# An antibody against a lysine-bearing loop of a glyoxalase-family protein

A lysine stood out at this site. It projected from a target loop, a few residues beyond an asparagine and a glutamate, and faced an acidic patch on the starting antibody. The target was a glyoxalase/fosfomycin resistance/dioxygenase domain-containing protein, and the binder was an antibody Fv.

Target sequence: MQADVFHLAYPIKDKEDTRLFYRDILGCSVGREAKNWIDFNFFGHQLSFHIRPDAFTGPSVTNDVDGKKVPVRHFGAVLDWQDWHVLRDRLVEFNIEFVIKPYIRFKGETGEQATMFFLDPSGNALEFKSFKDRSQIFAP

Starting design: VH: QITLKESGPTLVKPTQTLTLTCTFSGFKFKILYVNASWIRQPPGKALEWLALIRPFRKNKNNPSLKSRLTVTKDTSKNQVVLTMTNMDPVDTATYYCARLYYQFTFDYWGQGTLVTVSS VL: DIQMTQSPSSLSTSVGDRVTITCRASQGIDDDLAWYQQKPGKAPKLLIYEADILKSGVASRFSGSGSGTDFTFTISSLQPEDVATYFCQQALSPDVTFGQGTKLEIK

Computed backbone of the complex, before any changes:
Amino acid sequence: MQADVFHLAYPIKDKEDTRLFYRDILGCSVGREAKNWIDFNFFGHQLSFHIRPDAFTGPSVTNDVDGKKVPVRHFGAVLDWQDWHVLRDRLVEFNIEFVIKPYIRFKGETGEQATMFFLDPSGNALEFKSFKDRSQIFAP
Amino acid sequence: QITLKESGPTLVKPTQTLTLTCTFSGFKFKILYVNASWIRQPPGKALEWLALIRPFRKNKNNPSLKSRLTVTKDTSKNQVVLTMTNMDPVDTATYYCARLYYQFTFDYWGQGTLVTVSS
Amino acid sequence: DIQMTQSPSSLSTSVGDRVTITCRASQGIDDDLAWYQQKPGKAPKLLIYEADILKSGVASRFSGSGSGTDFTFTISSLQPEDVATYFCQQALSPDVTFGQGTKLEIK
């Protein structure tokens, strides 16, 4: 059984900042919304945000990844190679502050993959990955 | 063509408040999405970062000047405004506004405006 | 904050010579270093970012290298229009700091 659309929900601090970031920078169309929540078409998946500033009052839990403190909780998508580079260029154009700057791991090898990691306006962490050979996404 | 232009007084007396305006033109997206900075250069000295304006994060002021600086955006006029209180002759410098490029580097600078603080 | 120290403070050399300027950070900054050129009465011009990436439209005689704390800026063959002051800048965090500059002149 394979799901057609993945659903994810996260808290946010401010709806209009979130709309600007996801719609205008990331290119995600807005779905339904109400006073205290907003949905996006997040690269073909349903991303729901609820306004809960109280969710951000504690310290962040992080891992060390490539010498950077990366939030344990993060989300994103595995994009095809060209779309990942298009998104990378768009994020650079908007001067998005990266936690892990866009780079290629295992260049020229079977497991060659691209990654980048950044925060949304609320501090939610996003990671976008791509594999040169898409058969490697679930490789053991 | 992308340009930034500083405007404001060129002569200020000690203790007065300086207000400088940076006007952006030629950008392909609204100033709301632009990261910008104020940077100054005293005559013959190194550049000194003053403030960073970011659309999705808190603005950040240089700690050495923190309470003296206020930065705001006026998106309807495509302007970023620096206010600096209690000016002193040591604050005499050329004041630049600049756009952030990749991370915390600056690709577009205004021409700069020399502000002289003297009685 | 992160101190940036340049060497030399001034340099006088001949057209066609190779020019080398160094920059040292007081702590590790990975490759988050930029180089700027500033001519008298003008705003700085970004030449190099990420220690070694040449900004589009910048002449290929300019280059940079280094990582961590020690960085080098090179002009492979000095031209008359390269007379300027050159600055390094750490870009590791929003609290950016600049080197004091190196004034480059032609003999």

All structures and effects on binding were computed predictions, and none was measured. Binder residues carry H: for the heavy chain or L: for the light chain, while target residues have no prefix. Numbering is sequential along each chain and follows no antibody convention.

In the starting model, L:D31, L:D32 and L:E50 formed salt bridges with the lysine, K101, while H:R54 and H:R57 paired with E97. CDR-H3 lay along the loop from N95 to K101, and CDR-H1 rested against L20, D24, E93 and F94.

## The loop from N95 to K101 and its surroundings

The first variant combined H:R57F, H:Q103N and L:I53T, and was predicted to be harmful relative to the start. In CDR-H2, phenylalanine gave up the salt bridge from H:R57 to E97 and found no lasting partner. In CDR-H3, H:N103 kept glutamine's hydrogen bond to the F98 backbone and also leaned on K101. Neither L:I53 nor L:T53, in CDR-L2, held on to the target. The lost charge pair was a plausible cause, though no edit was isolated.

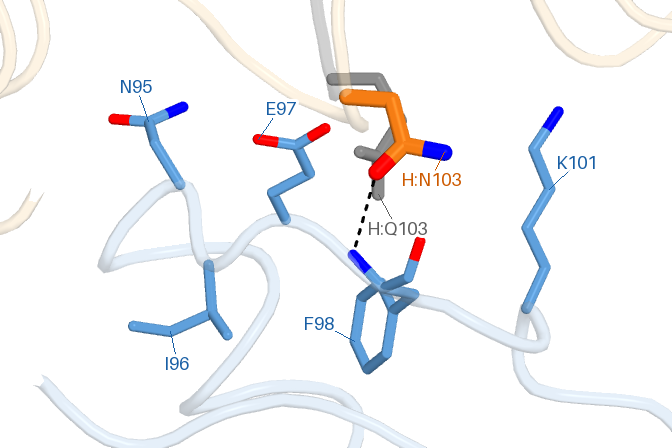
H:Q103N is shown beside E97, F98 and K101, with the old side chain in gray, the new one in orange and target residues in blue. Here and below, any dashes link polar atoms that lie close in one sampled model; the text follows the consensus of the predictions, so the two can differ.

The next variant combined H:F29L, H:Q103N and L:A91D, and was predicted to be helpful. In CDR-L3, aspartate replaced an uninvolved alanine and formed a salt bridge with K101, although L:D31 lost its own. The shorter amide of H:N103 kept the F98 backbone bond and nestled against E97, F98 and K101. In CDR-H1, leucine retained phenylalanine's contact with F94 but left E93.

Elsewhere, H:Y101 reached V92, H:Y102 reached P102 and L:D32 paired with K68, while hydrogen bonds from H:Y33 to D24 and H:Y101 to N95 disappeared. A closer fit around K101 may have explained the gain. All three edits were carried forward as the best design so far.

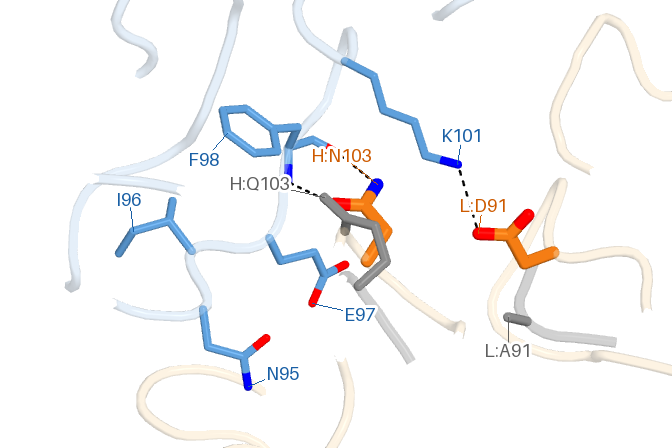
H:Q103N and L:A91D are shown with the target loop residues E97, F98 and K101.

Together, H:L29R, H:F104R and L:D91Y were predicted to be very harmful. H:R29 exchanged packing on F94 for a place near the like-charged R90, and tyrosine removed the salt bridge from L:D91 to K101. In CDR-H3, H:R104 paired with E97 where phenylalanine had packed against it. Gaining that salt bridge did not rescue the combination.

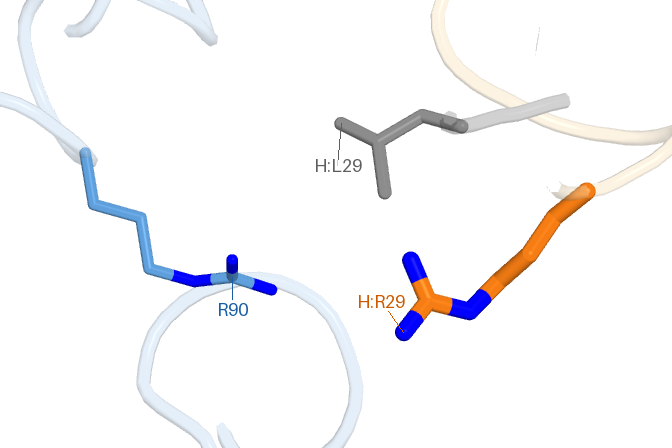
H:L29R is shown near R90, with the old binder laid onto the new pose.

For H:R54E, H:F56Y and H:Y101R, the predicted effect was severely harmful. The original residues had paired with E97, covered D17 and P121, and rested on V92, respectively. The variant could not be placed reliably, so its contacts were unknown. Glutamate facing E97 would be expected to turn attraction into repulsion, but the other edits may also have contributed.

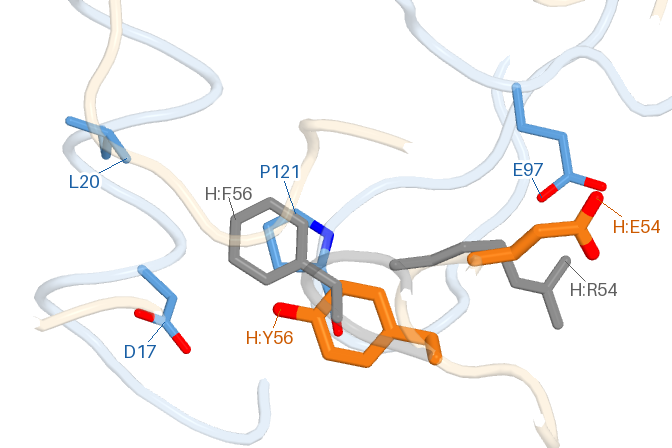
H:F56Y and H:R54E are shown with D17, L20, E97 and P121.

## The heavy chain at V92, N95 and E97

On its own, H:Y102L was predicted to be harmless, leaving the design about level. This CDR-H3 tyrosine had spanned V92, K101 and P102. Leucine kept only V92 of these, but its backbone bonded to N95. Meanwhile L:E50 lost its salt bridge with K101 and L:D30 gained one with K68. Gains and losses apparently balanced, and tyrosine was retained.

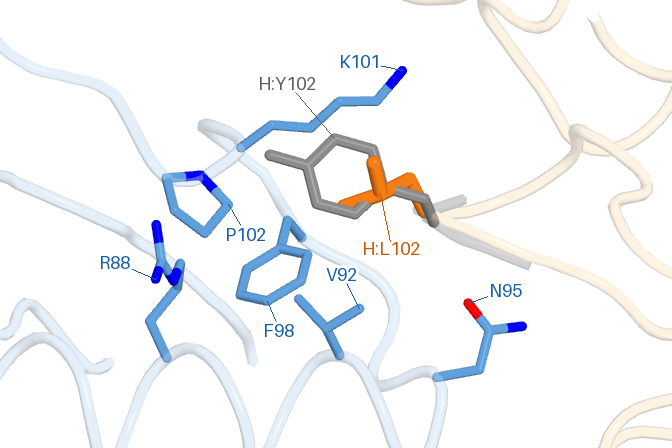
H:Y102L is shown among V92, N95, K101 and P102.

H:L100T, also in CDR-H3, was predicted to be helpful. Both residues bonded to N95 through their backbone, so the direct contact did not explain the gain. Nearby, H:N35 switched its hydrogen bond from the N95 backbone to E97, while the salt bridges from H:R57 to E97 and L:D32 to K68 were lost. The smaller, polar threonine may have let the loops settle differently. This edit joined the best design so far.

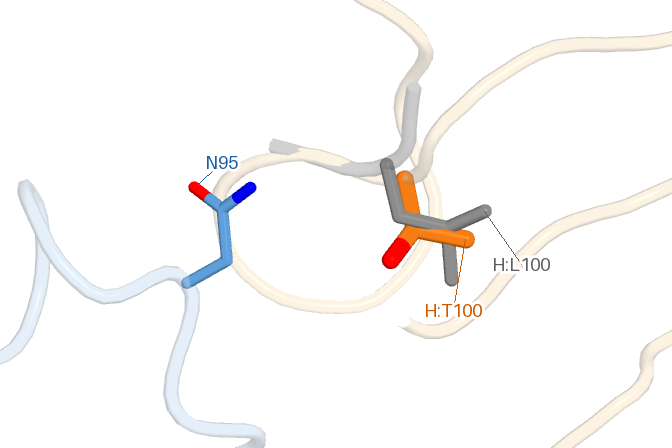
H:L100T is shown next to N95.

The CDR-H1 edit H:N35R was predicted to be harmful. Where asparagine had offered E97 a hydrogen bond, arginine packed against it, formed a salt bridge and also bonded to N95. However, the binder shifted, and H:N103 lost its packing on E97 and F98 along with its F98 backbone bond. The long side chain seemed to gain its contacts at the expense of the CDR-H3 fit.

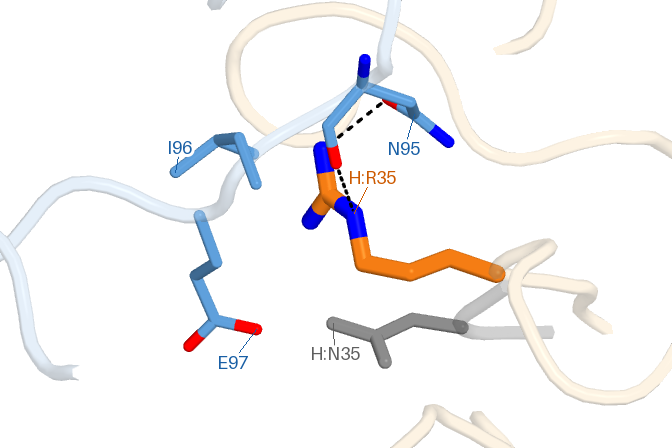
H:N35R is shown with N95, I96 and E97.

Adding a hydroxyl through H:F104Y was predicted to be harmless, with little change either way. The ring still lay against E97 and now also hydrogen-bonded to it. Such a bond replaces bonds to water, which may be why it brought no clear benefit. Phenylalanine stayed.

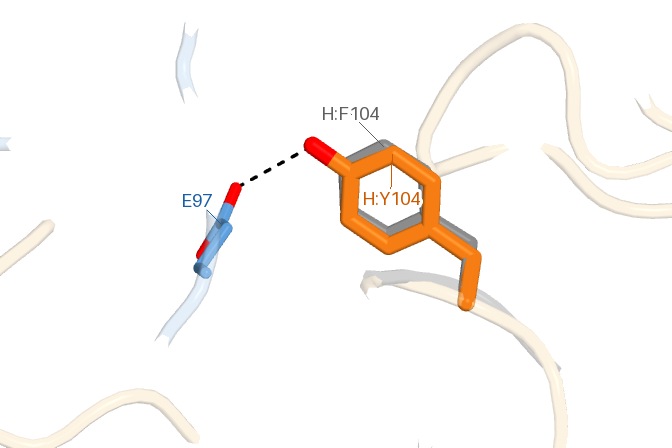
H:F104Y is shown beside E97.

## CDR-H1 and CDR-H2 near L119 and E97

A variant carrying H:I31M, H:R57I and L:D32R was predicted to be very harmful. Beforehand, H:I31 in CDR-H1 had no stable partner, H:R57 lay against L119, and L:D32 in CDR-L1 paired with K101. No dependable arrangement of the new complex emerged. Reversing a charge opposite the lysine was a reasonable suspect, but could not be separated from the other edits.

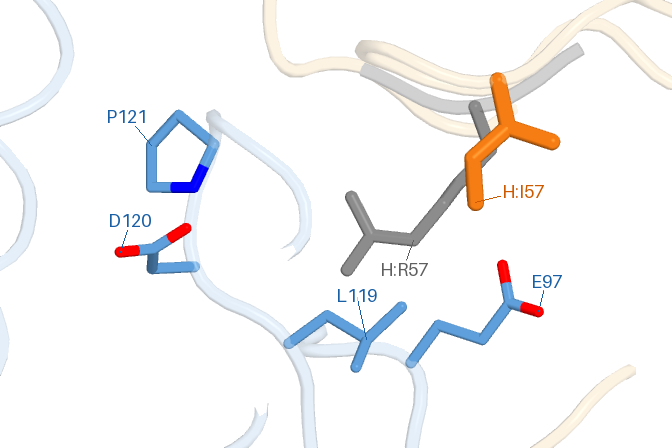
H:R57I is shown near E97, L119, D120 and P121, with the variant laid onto the earlier design's pose.

Tested alone, H:R57F was predicted to be harmful. Phenylalanine preserved the packing on L119 and added packing on E97, so lost contact did not account for the result. Even without a steady salt bridge, arginine's positive charge may have suited the neighborhood of E97 and D120 better than a nonpolar ring.

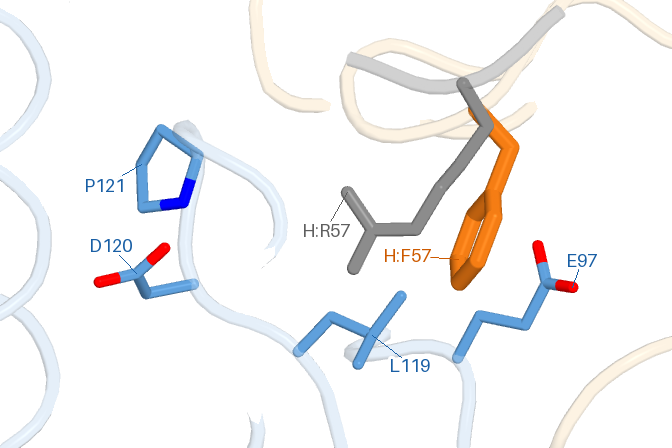
H:R57F is shown with E97, L119, D120 and P121.

Within CDR-H1, H:I31V, H:Y33L and H:N35H were jointly predicted to be harmful. H:V31, like isoleucine, made no lasting contact, whereas H:L33 reached I25 from a position that had become disengaged. Histidine rested on N95 and gave up the hydrogen bond from H:N35 to E97. Losing that small polar partner may have outweighed the added packing.

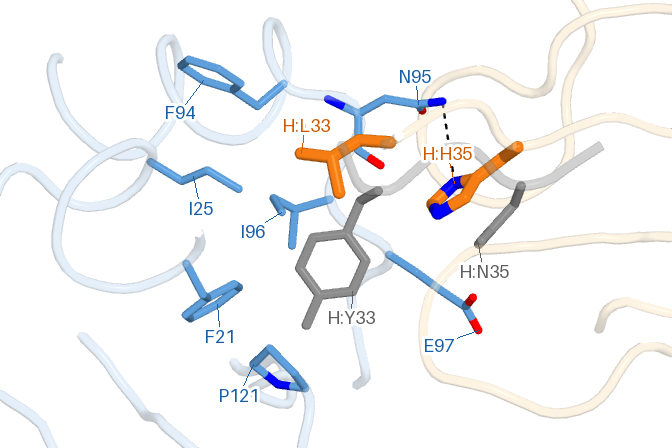
H:Y33L and H:N35H are shown among I25, F94, N95 and E97.

When H:N35R was combined with L:L92F and L:D95P, the result was predicted to be strongly harmful. Arginine bonded to N95 and packed on E97 in place of asparagine's hydrogen bond. In CDR-L3, L:L92 had only grazed K68, whereas L:F92 made a backbone hydrogen bond with it. Neither L:D95 nor L:P95 engaged the target. H:N103 again lost its packing on E97 and F98, and H:F104 left E97, supporting the idea that arginine crowded CDR-H3.

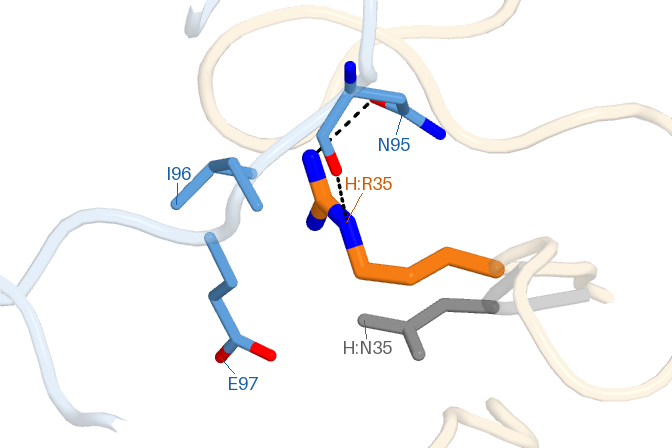
H:N35R is shown alongside the loop residues N95, I96 and E97.

## The partners of E97 and K101

The set H:I31M, H:R57D and H:F104R was predicted to be very harmful. Methionine remained as uninvolved as isoleucine. Aspartate lost arginine's contact with L119 and brought negative charge toward an acidic surface. H:R104 again replaced ring packing with a salt bridge to E97, and H:N35 lost its bond to that residue. Both variants containing H:R104 thus fared badly, although neither tested it alone.

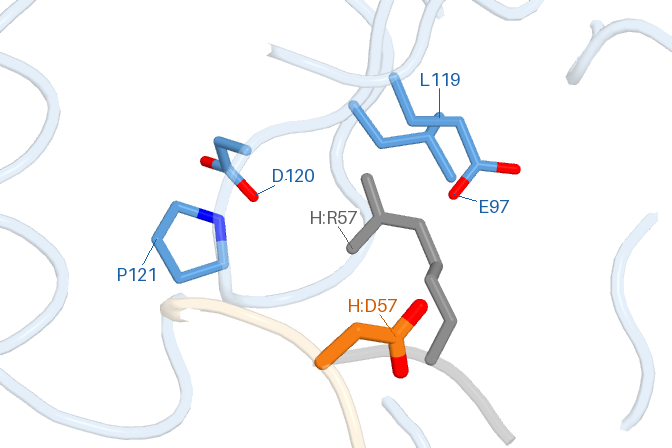
H:R57D is shown with E97, L119, D120 and P121.

With H:L32M, H:R54Y and L:D32T, the predicted effect was severely harmful. Neither H:L32 nor H:M32, in CDR-H1, touched the target consistently. Tyrosine merely packed on E97 where H:R54 had formed a salt bridge, and threonine only brushed K101 where L:D32 had paired with it. H:R57 moved from L119 to pair with E97, while H:N35 let go of that glutamate. Neutralizing partners of both loop charges probably cost more than this rearrangement recovered.

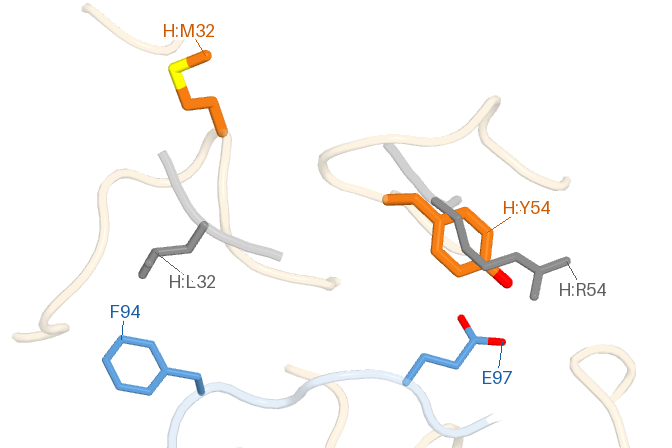
H:R54Y and H:L32M are shown with F94 and E97.

H:I31F, H:Y101R and H:N103H made a variant predicted to be highly harmful. H:F31 gained no partner, and H:R101 only skimmed V92 and N95, whereas tyrosine had rested on V92. Histidine still touched F98 and K101 but lacked asparagine's backbone bond and E97 packing. L:D91 also lost its salt bridge with K101, and L:E50 its packing there, suggesting that the disturbance spread to the light chain.

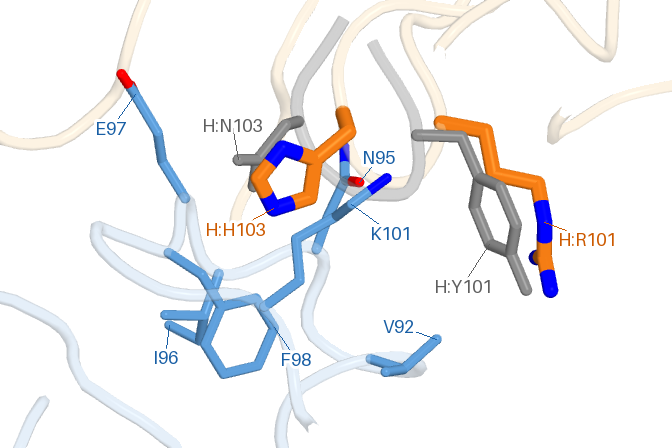
H:N103H and H:Y101R are shown among V92, N95, E97, F98 and K101.

Combining H:Y33Q, H:N103R and L:D32Y was predicted to be very harmful. H:Y33 had lacked a stable contact, but H:N103 had fitted against E97, F98 and K101, and L:D32 had paired with K101. The variant's placement was too uncertain to read new contacts. Adding a positive charge near the lysine while removing a negative one offered a plausible explanation.

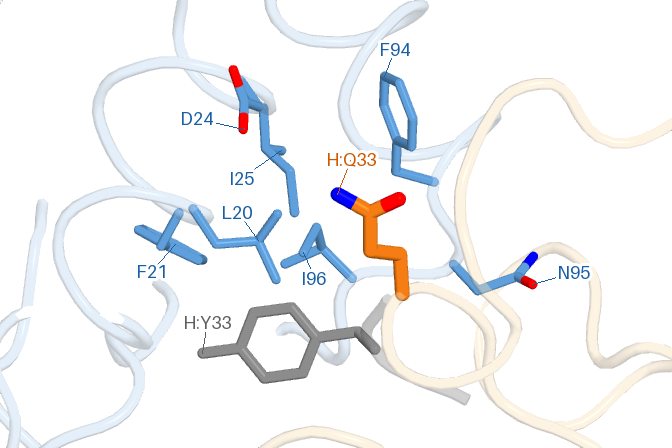
H:Y33Q is shown with L20, F21, D24, I25 and F94.

## The whole interface

The best design overall carried H:F29L, H:L100T, H:Q103N and L:A91D. It was predicted to bind far better than the start, and its interface was modelled with confidence.

Final design: VH: QITLKESGPTLVKPTQTLTLTCTFSGFKLKILYVNASWIRQPPGKALEWLALIRPFRKNKNNPSLKSRLTVTKDTSKNQVVLTMTNMDPVDTATYYCARTYYNFTFDYWGQGTLVTVSS VL: DIQMTQSPSSLSTSVGDRVTITCRASQGIDDDLAWYQQKPGKAPKLLIYEADILKSGVASRFSGSGSGTDFTFTISSLQPEDVATYFCQQDLSPDVTFGQGTKLEIK

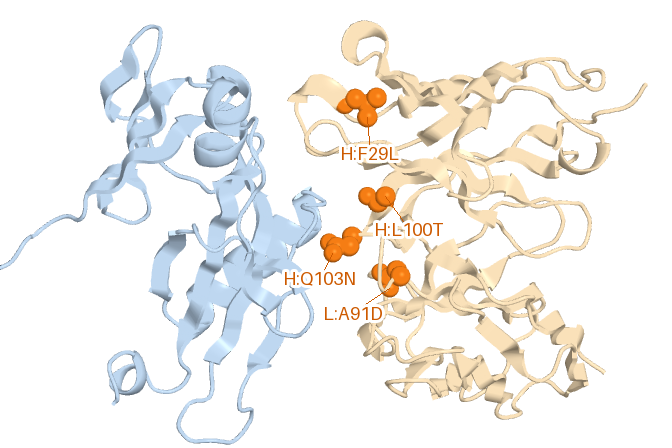
The whole final complex is shown with the target in pale blue, the binder in pale orange and side chains that differ from the start as orange spheres.

The predictions favored a binder that matched both charges of the target loop. Acidic side chains at L:D32, L:E50 and L:D91 surrounded K101, while E97 met the positive H:R54, the small amide of H:N35 and a ring at H:F104, where tyrosine served about equally well. Compact polar residues suited CDR-H3, with H:T100 beside N95 and H:N103 bonding to the F98 backbone.

Around this core, the favored design placed H:Y101 and H:Y102 on V92, though leucine could replace H:Y102. It also set H:F56 against D17 and P121 and H:R99 against N95, and kept H:R57 on L119 in preference to phenylalanine. The predictions disfavored bulkier replacements for H:N35, and combinations that removed or reversed the charges facing E97 and K101 or put arginine near R90. Extra contacts were not favored when they displaced CDR-H3 from the target loop.